The target is an HPt domain-containing protein from Bordetella ansorpii.

Target sequence: MPMPPPPGGQADSPSHDQPGLAMLDLPRLRGICPDAAQLNRLLILAREHLHSDLVRMRAALERGDAVAAAERVHHIKGAACMLCRAGDGLLGQLDAARAAMLGCVTMPVIADEVKLMEDGLLKLDLQLLAALHGPAA

Starting minibinder: NSVRELLKELEKKAGPSGVYLMFKLIKQEREIEGEEEAYKILKRWIKNVLGDKVTEKEVEEVADVIMEKLQ

Folding the sequences together gives this model.
Amino acid sequence: MPMPPPPGGQADSPSHDQPGLAMLDLPRLRGICPDAAQLNRLLILAREHLHSDLVRMRAALERGDAVAAAERVHHIKGAACMLCRAGDGLLGQLDAARAAMLGCVTMPVIADEVKLMEDGLLKLDLQLLAALHGPAA
Amino acid sequence: NSVRELLKELEKKAGPSGVYLMFKLIKQEREIEGEEEAYKILKRWIKNVLGDKVTEKEVEEVADVIMEKLQ
């Protein structure tokens, strides 16, 4: 059966600046740090903070300490709030993961919420990397 | 609004962990660019979080308290 024309176009408009996909609120951050070197240092620090807290969250979950893991997620949300546009879906994913860790829910539910949150954090980190590489991104 | 009330609102709006990240940035910027540049970043952040309802004098008062705490 020959493939009918696909419903989706091949003429997608890929762009690093598509507003509907951007989690990172660079215009707001440039208002805080208008100098490029200052902004880059903020972005580097944010990446280090996110990575460190994610490692600590995973370690806490491995030892069964859901309260400590939830505390790490709360710290991650603080960085995400500074970095992301208001209303970004990642903020809800962080809330859901924290609520699962603090609730009377099973480990499979906790794992599902952690996976969704980690996928969102990976997307944020890729945008941070793109911003650090500047105009060549 | 008093400085204490503004500090509470800042923490509430930025979140405790957002305050932590910004304080780490300010300490880093003070070492790299000096006190004046760190202070400018801090004031811009306070304005960003608290919005148009704070005056420049109030921003300066809050920033001064924070810079003293970060000594």

All structures and effects on binding described here are computed, not measured.

## Design 1: I32M, R44K

With I32M and R44K in the binder, computed binding goes down sharply. Methionine, on helix 2, rests against target R41 as isoleucine did. Lysine, on helix 3, still meets target I32 and P34 but lacks arginine's hydrogen bond to the target I32 backbone. That loss may contribute, though the replacements cannot be separated.

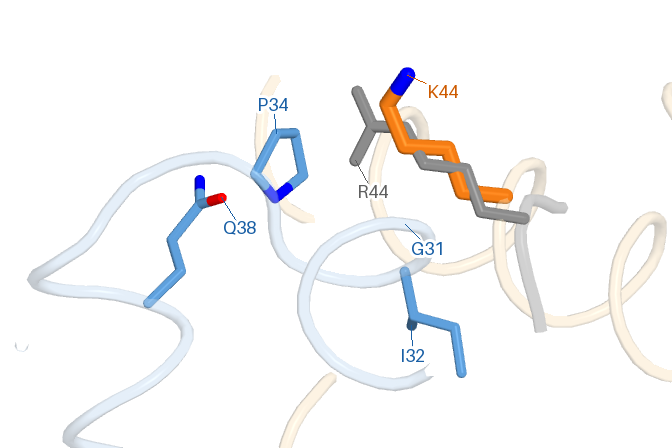
Binder R44K near target G31, I32, P34 and Q38, with the old side chain gray, the new orange and the target blue. Only one of the repeated predictions is pictured each time, with dashes for its possible hydrogen bonds; the text counts only contacts that most of the models share.

## Design 2: E29K, I32Y

Pairing E29K with I32Y on helix 2 comes out far behind in the prediction. The original glutamate forms a salt bridge with target R41, and the isoleucine leans on that same arginine. Lysine plausibly repels it, but the new complex is too uncertain to read contacts from.

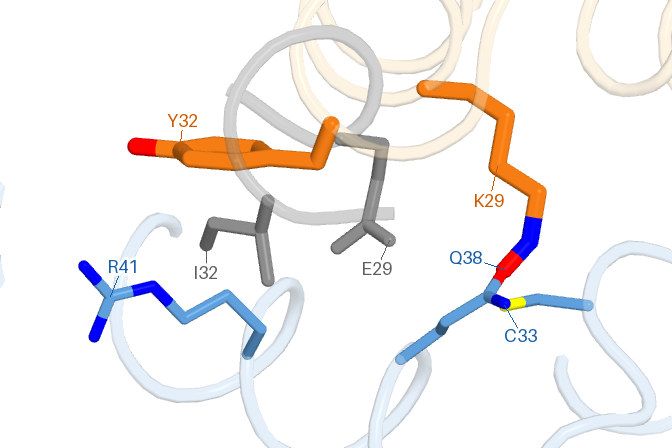
Binder E29K and I32Y beside target C33, Q38 and R41.

## Design 3: Q28L, E33S, I41L

Together, Q28L, E33S and I41L leave computed binding about level. Binder L28 settles against target R41 while S33 gives up a salt bridge to it, and binder position 41 shifts from target Q38 to I32. New hydrogen bonds from binder E29 and R44 to target Q38 may offset the losses.

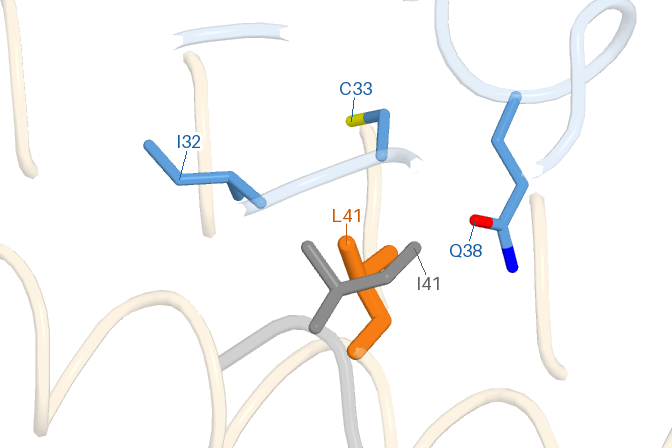
Binder I41L with target I32, C33 and Q38.

## Design 4: M22F

M22F alone makes little difference to the prediction. On helix 2, methionine lies against target M82, whereas phenylalanine meets target I32, apparently an even trade of hydrophobic partners.

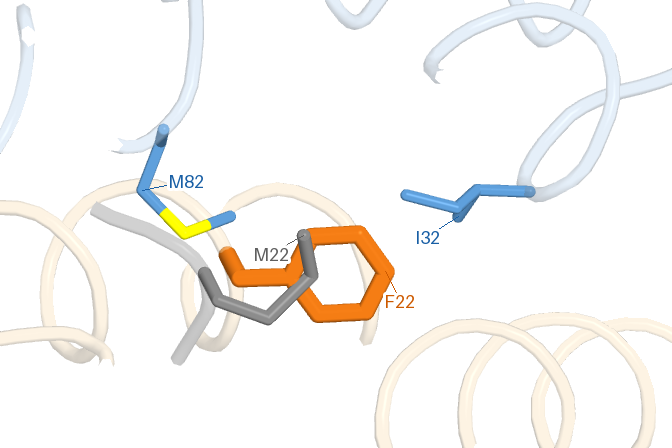
Binder M22F with target I32 and M82.

## Design 5: I32L, I41V, R44S

The combination I32L, I41V and R44S is strongly disfavored by the calculation. Leucine keeps the contact with target R41, but valine only grazes target Q38, and serine loses both target P34 and the backbone hydrogen bond to target I32. Binder L21 also leaves target A79. The shorter side chains probably leave helix 3 poorly seated.

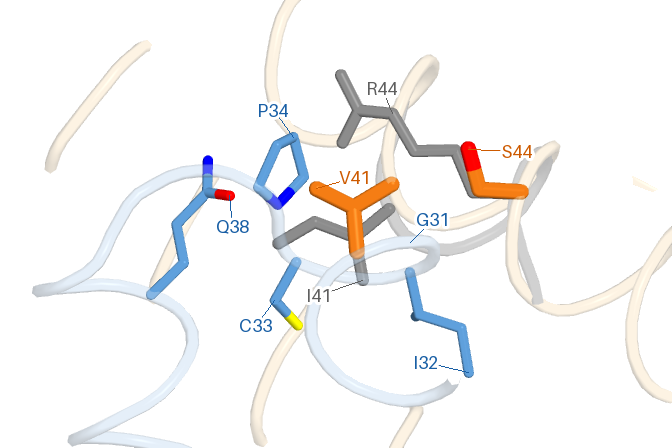
Binder R44S and I41V near target I32, P34 and Q38.

## Design 6: E37I

E37I comes out roughly even in the prediction. The helix 3 glutamate hydrogen-bonds to target Q38, which isoleucine hardly reaches, so that bond seems dispensable. The starting sequence is still the working design.

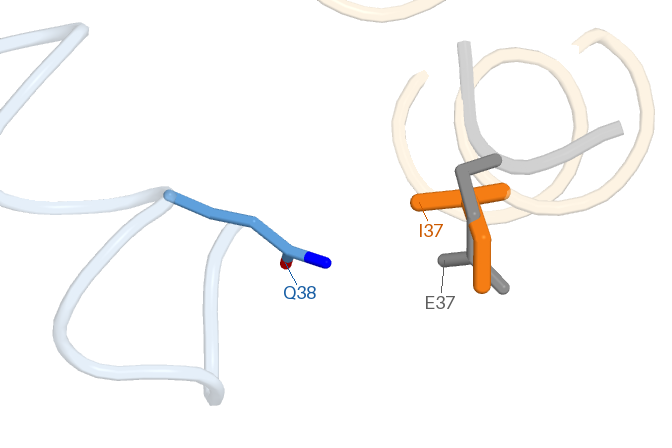
Binder E37I beside target Q38.

## Design 7: Y20D, M22F

When Y20D accompanies M22F, computed binding goes up, and both enter the working design. Aspartate keeps tyrosine's contact with target H49, and phenylalanine now spans a hydrophobic patch of target I32, L42 and M82. Binder S17 gains a hydrogen bond to the target A79 backbone, and binder N48 one to target R28. Binder L21 exchanges target A79 and M82 for L42, while binder K24 leaves target L45. Since M22F alone is neutral, the gain seems to need Y20D, by itself or through the pairing.

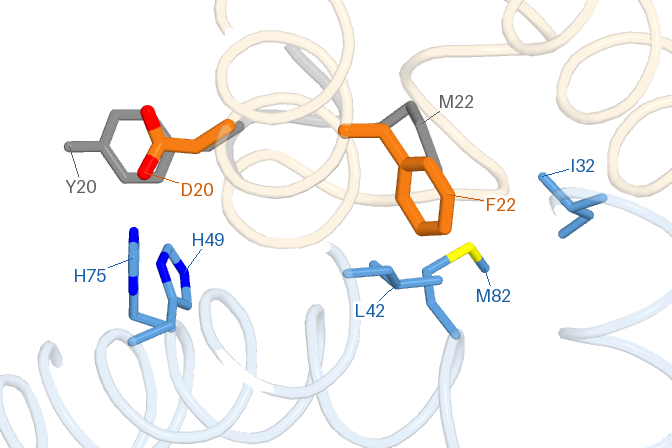
Binder M22F and Y20D with target I32, L42, H49, H75 and M82.

## Design 8: E33L, R44Y

E33L with R44Y falls far behind the new working design in the prediction. The pair removes a salt bridge to target R41 and the arginine that bonds to the target I32 backbone. Any relief of repulsion between binder E33 and target D35 apparently fails to compensate, though no reliable binding geometry emerges to show why.

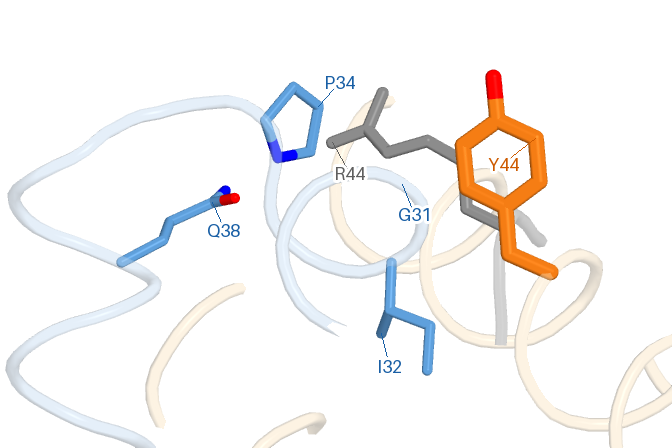
Binder R44Y near target G31, I32, P34 and Q38.

## Design 9: A14M

With A14M on helix 1, computed binding goes down. Either side chain touches target M82, but helix 2 changes its contacts: binder S17 loses its bond to target A79, binder D20 leaves target H49, and binder L21 swaps target L42 for A79. The extra bulk may nudge that helix out of place.

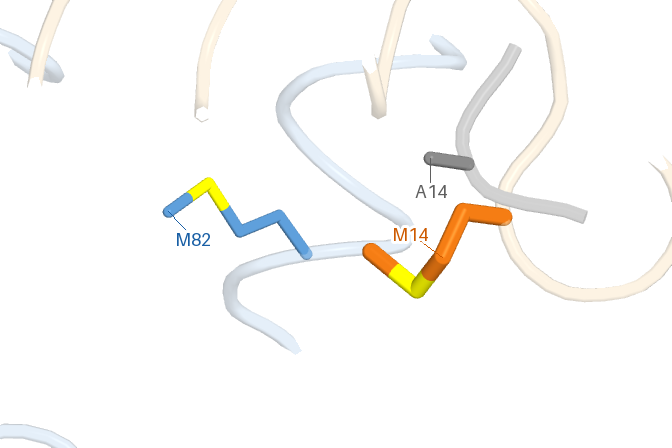
Binder A14M beside target M82.

## Design 10: Q28D, V49Q

Q28D plus V49Q is disfavored by the calculation. Despite its complementary charge, aspartate loses glutamine's packing against target R41, perhaps because it is too short. On helix 3, binder Q49 only skims target R28, as valine skimmed M82. Binder D20 and L21 also lose target H49 and L42, respectively.

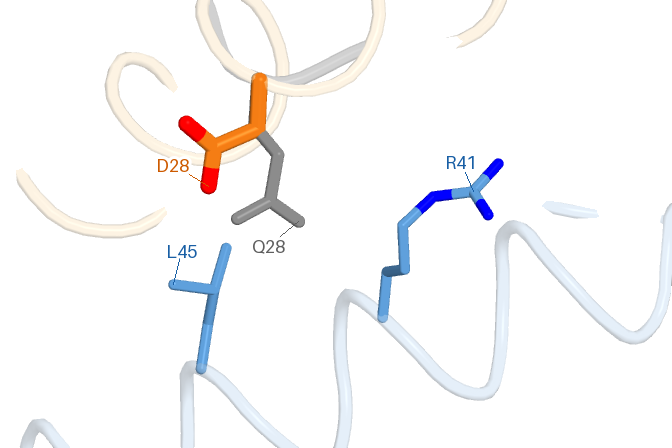
Binder Q28D with target R41 and L45.

## Design 11: P16T, L25V, W45F

The trio P16T, L25V and W45F comes out ahead in the prediction and joins the working design. Threonine, like proline, makes no lasting contact. Valine adds target L45 to leucine's contact with L42, and phenylalanine adds target M82 to tryptophan's contact with I32. Binder K24 and the S17 backbone gain hydrogen bonds to target H49, and binder Q28 reaches target L45, although binder D20 and L21 lose target H49 and L42. Smaller side chains may let the helices sit closer, but no replacement can be credited individually.

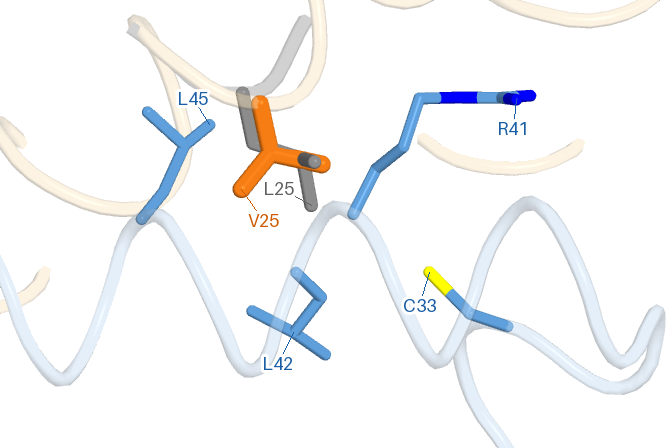
Binder L25V among target C33, R41, L42 and L45.

## Design 12: S17A, V49M

After S17A and V49M, computed binding goes down. Alanine stays against target H75 and G78 but loses serine's hydrogen bonds to target H49, H75 and A79. Methionine abandons target M82, which binder V49 now touches. Binder A14 also loses target M82, and binder F22 loses target L42, so disturbed hydrophobic packing could explain the drop.

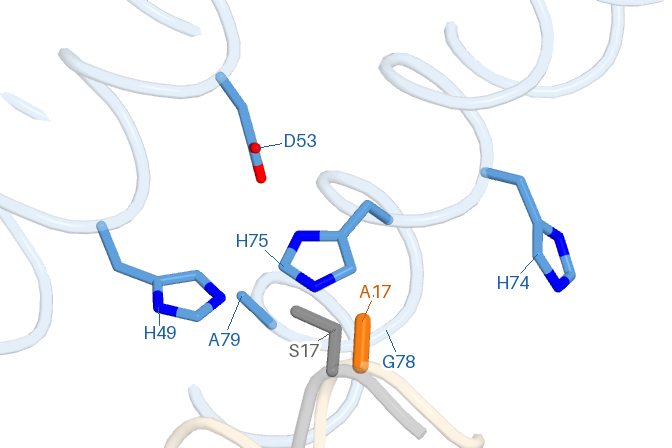
Binder S17A near target H49, H75, G78 and A79.

## Design 13: D20P, E37Q, R44Y

D20P, E37Q and R44Y together come out far behind in the prediction. Local contacts do not explain it: proline meets target H75, glutamine keeps the bond to target Q38, and tyrosine adds target G31 to arginine's I32 and P34. Elsewhere, binder S17 loses its bonds to target H49 and binder A14 leaves target M82. Proline may distort helix 2, though the tyrosine is also suspect.

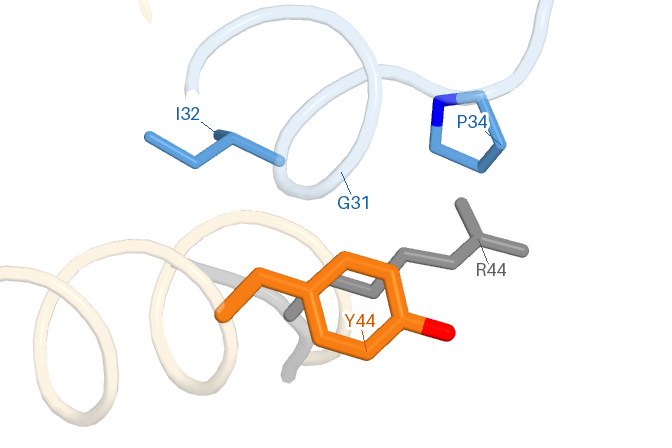
Binder R44Y with target G31, I32 and P34.

## Design 14: I32W

I32W leaves computed binding essentially unchanged. Tryptophan lies against target R41 just as isoleucine does, finds no additional partner, and is not kept.

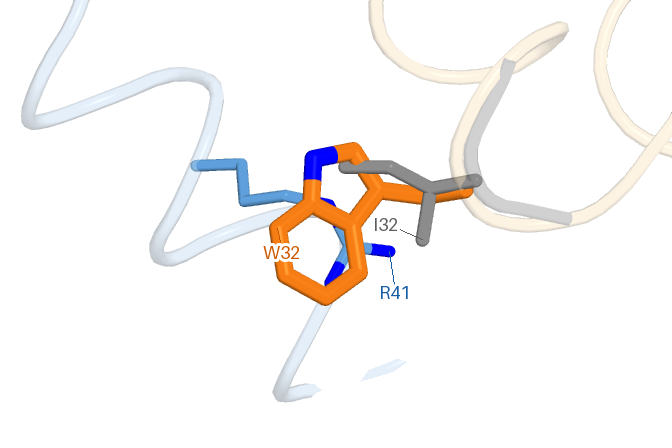
Binder I32W beside target R41.

## Design 15: S17G

S17G is favored by the calculation and is carried forward. Glycine retains the backbone hydrogen bond to target H49 while shedding serine's other bonds and its packing against target H75, G78 and A79. Binder D20 now settles onto target H75. Removing the side chain may allow a closer approach, or spare the cost of burying a hydroxyl.

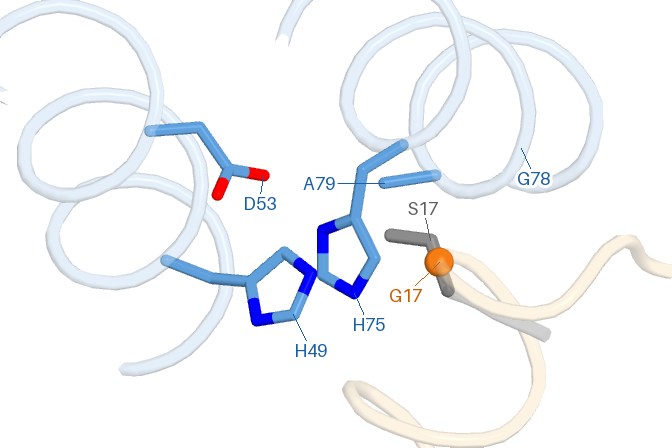
Binder S17G near target H49, H75, G78 and A79.

## Design 16: T16V, Q28R, E37I

T16V, Q28R and E37I roughly tie with the working design in the prediction and are not kept. Valine, like threonine, only brushes target H75. Arginine holds target L45 but loses R41, and isoleucine again gives up the bond to target Q38 without evident cost.

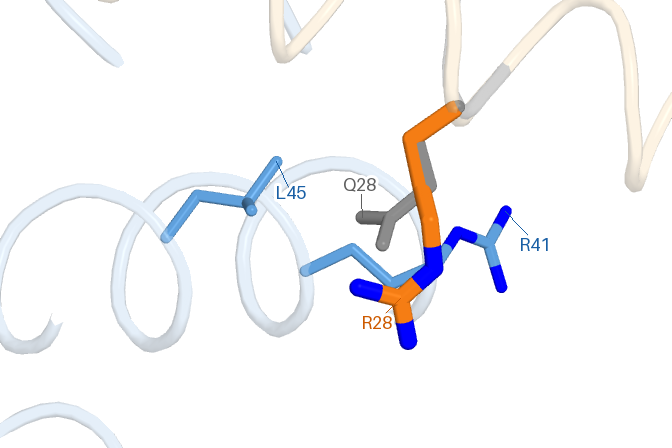
Binder Q28R with target R41 and L45.

## The final design

Design 15 is the best overall, with predicted binding far above the start and a confidently modelled interface. It carries P16T, S17G, Y20D, M22F, L25V and W45F.

Final sequence: NSVRELLKELEKKAGTGGVDLFFKVIKQEREIEGEEEAYKILKRFIKNVLGDKVTEKEVEEVADVIMEKLQ

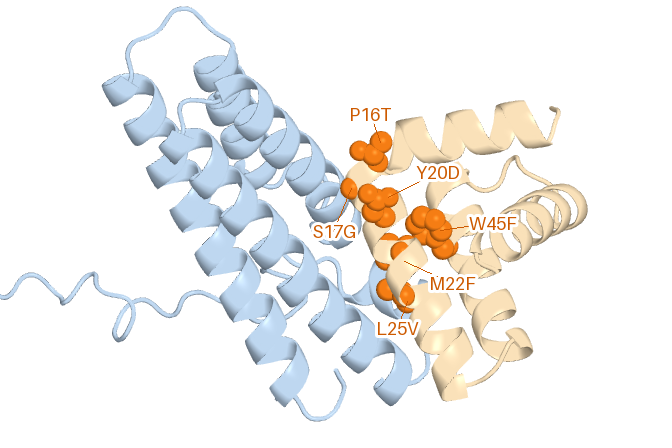
The final complex, with the target pale blue, the binder pale orange and side chains that differ from the start as orange spheres.

## What this target wants

The predictions favor a closely fitted hydrophobic center, with binder L21, F22, V25 and F45 covering target I32, L42, L45 and M82, and compact A14 and V49 flanking that methionine. Near target H49 and H75, they prefer glycine at binder position 17, accompanied by hydrogen-bonding D20 and K24.

At the polar edge, the favored designs keep acidic E29 and E33 opposite target R41, N48 against target R28, and R44 over target I32 and P34. Every design replacing binder R44 is strongly disfavored, although each carries other replacements, and its backbone hydrogen bond is absent from the final model. Binder positions 32 and 37 look more forgiving, accepting tryptophan and isoleucine, respectively.

The calculation argues against extra bulk at binder position 14. Less certainly, because these come in combinations, it also argues against a positive charge at 29, proline at 20, and giving up V49 or R44.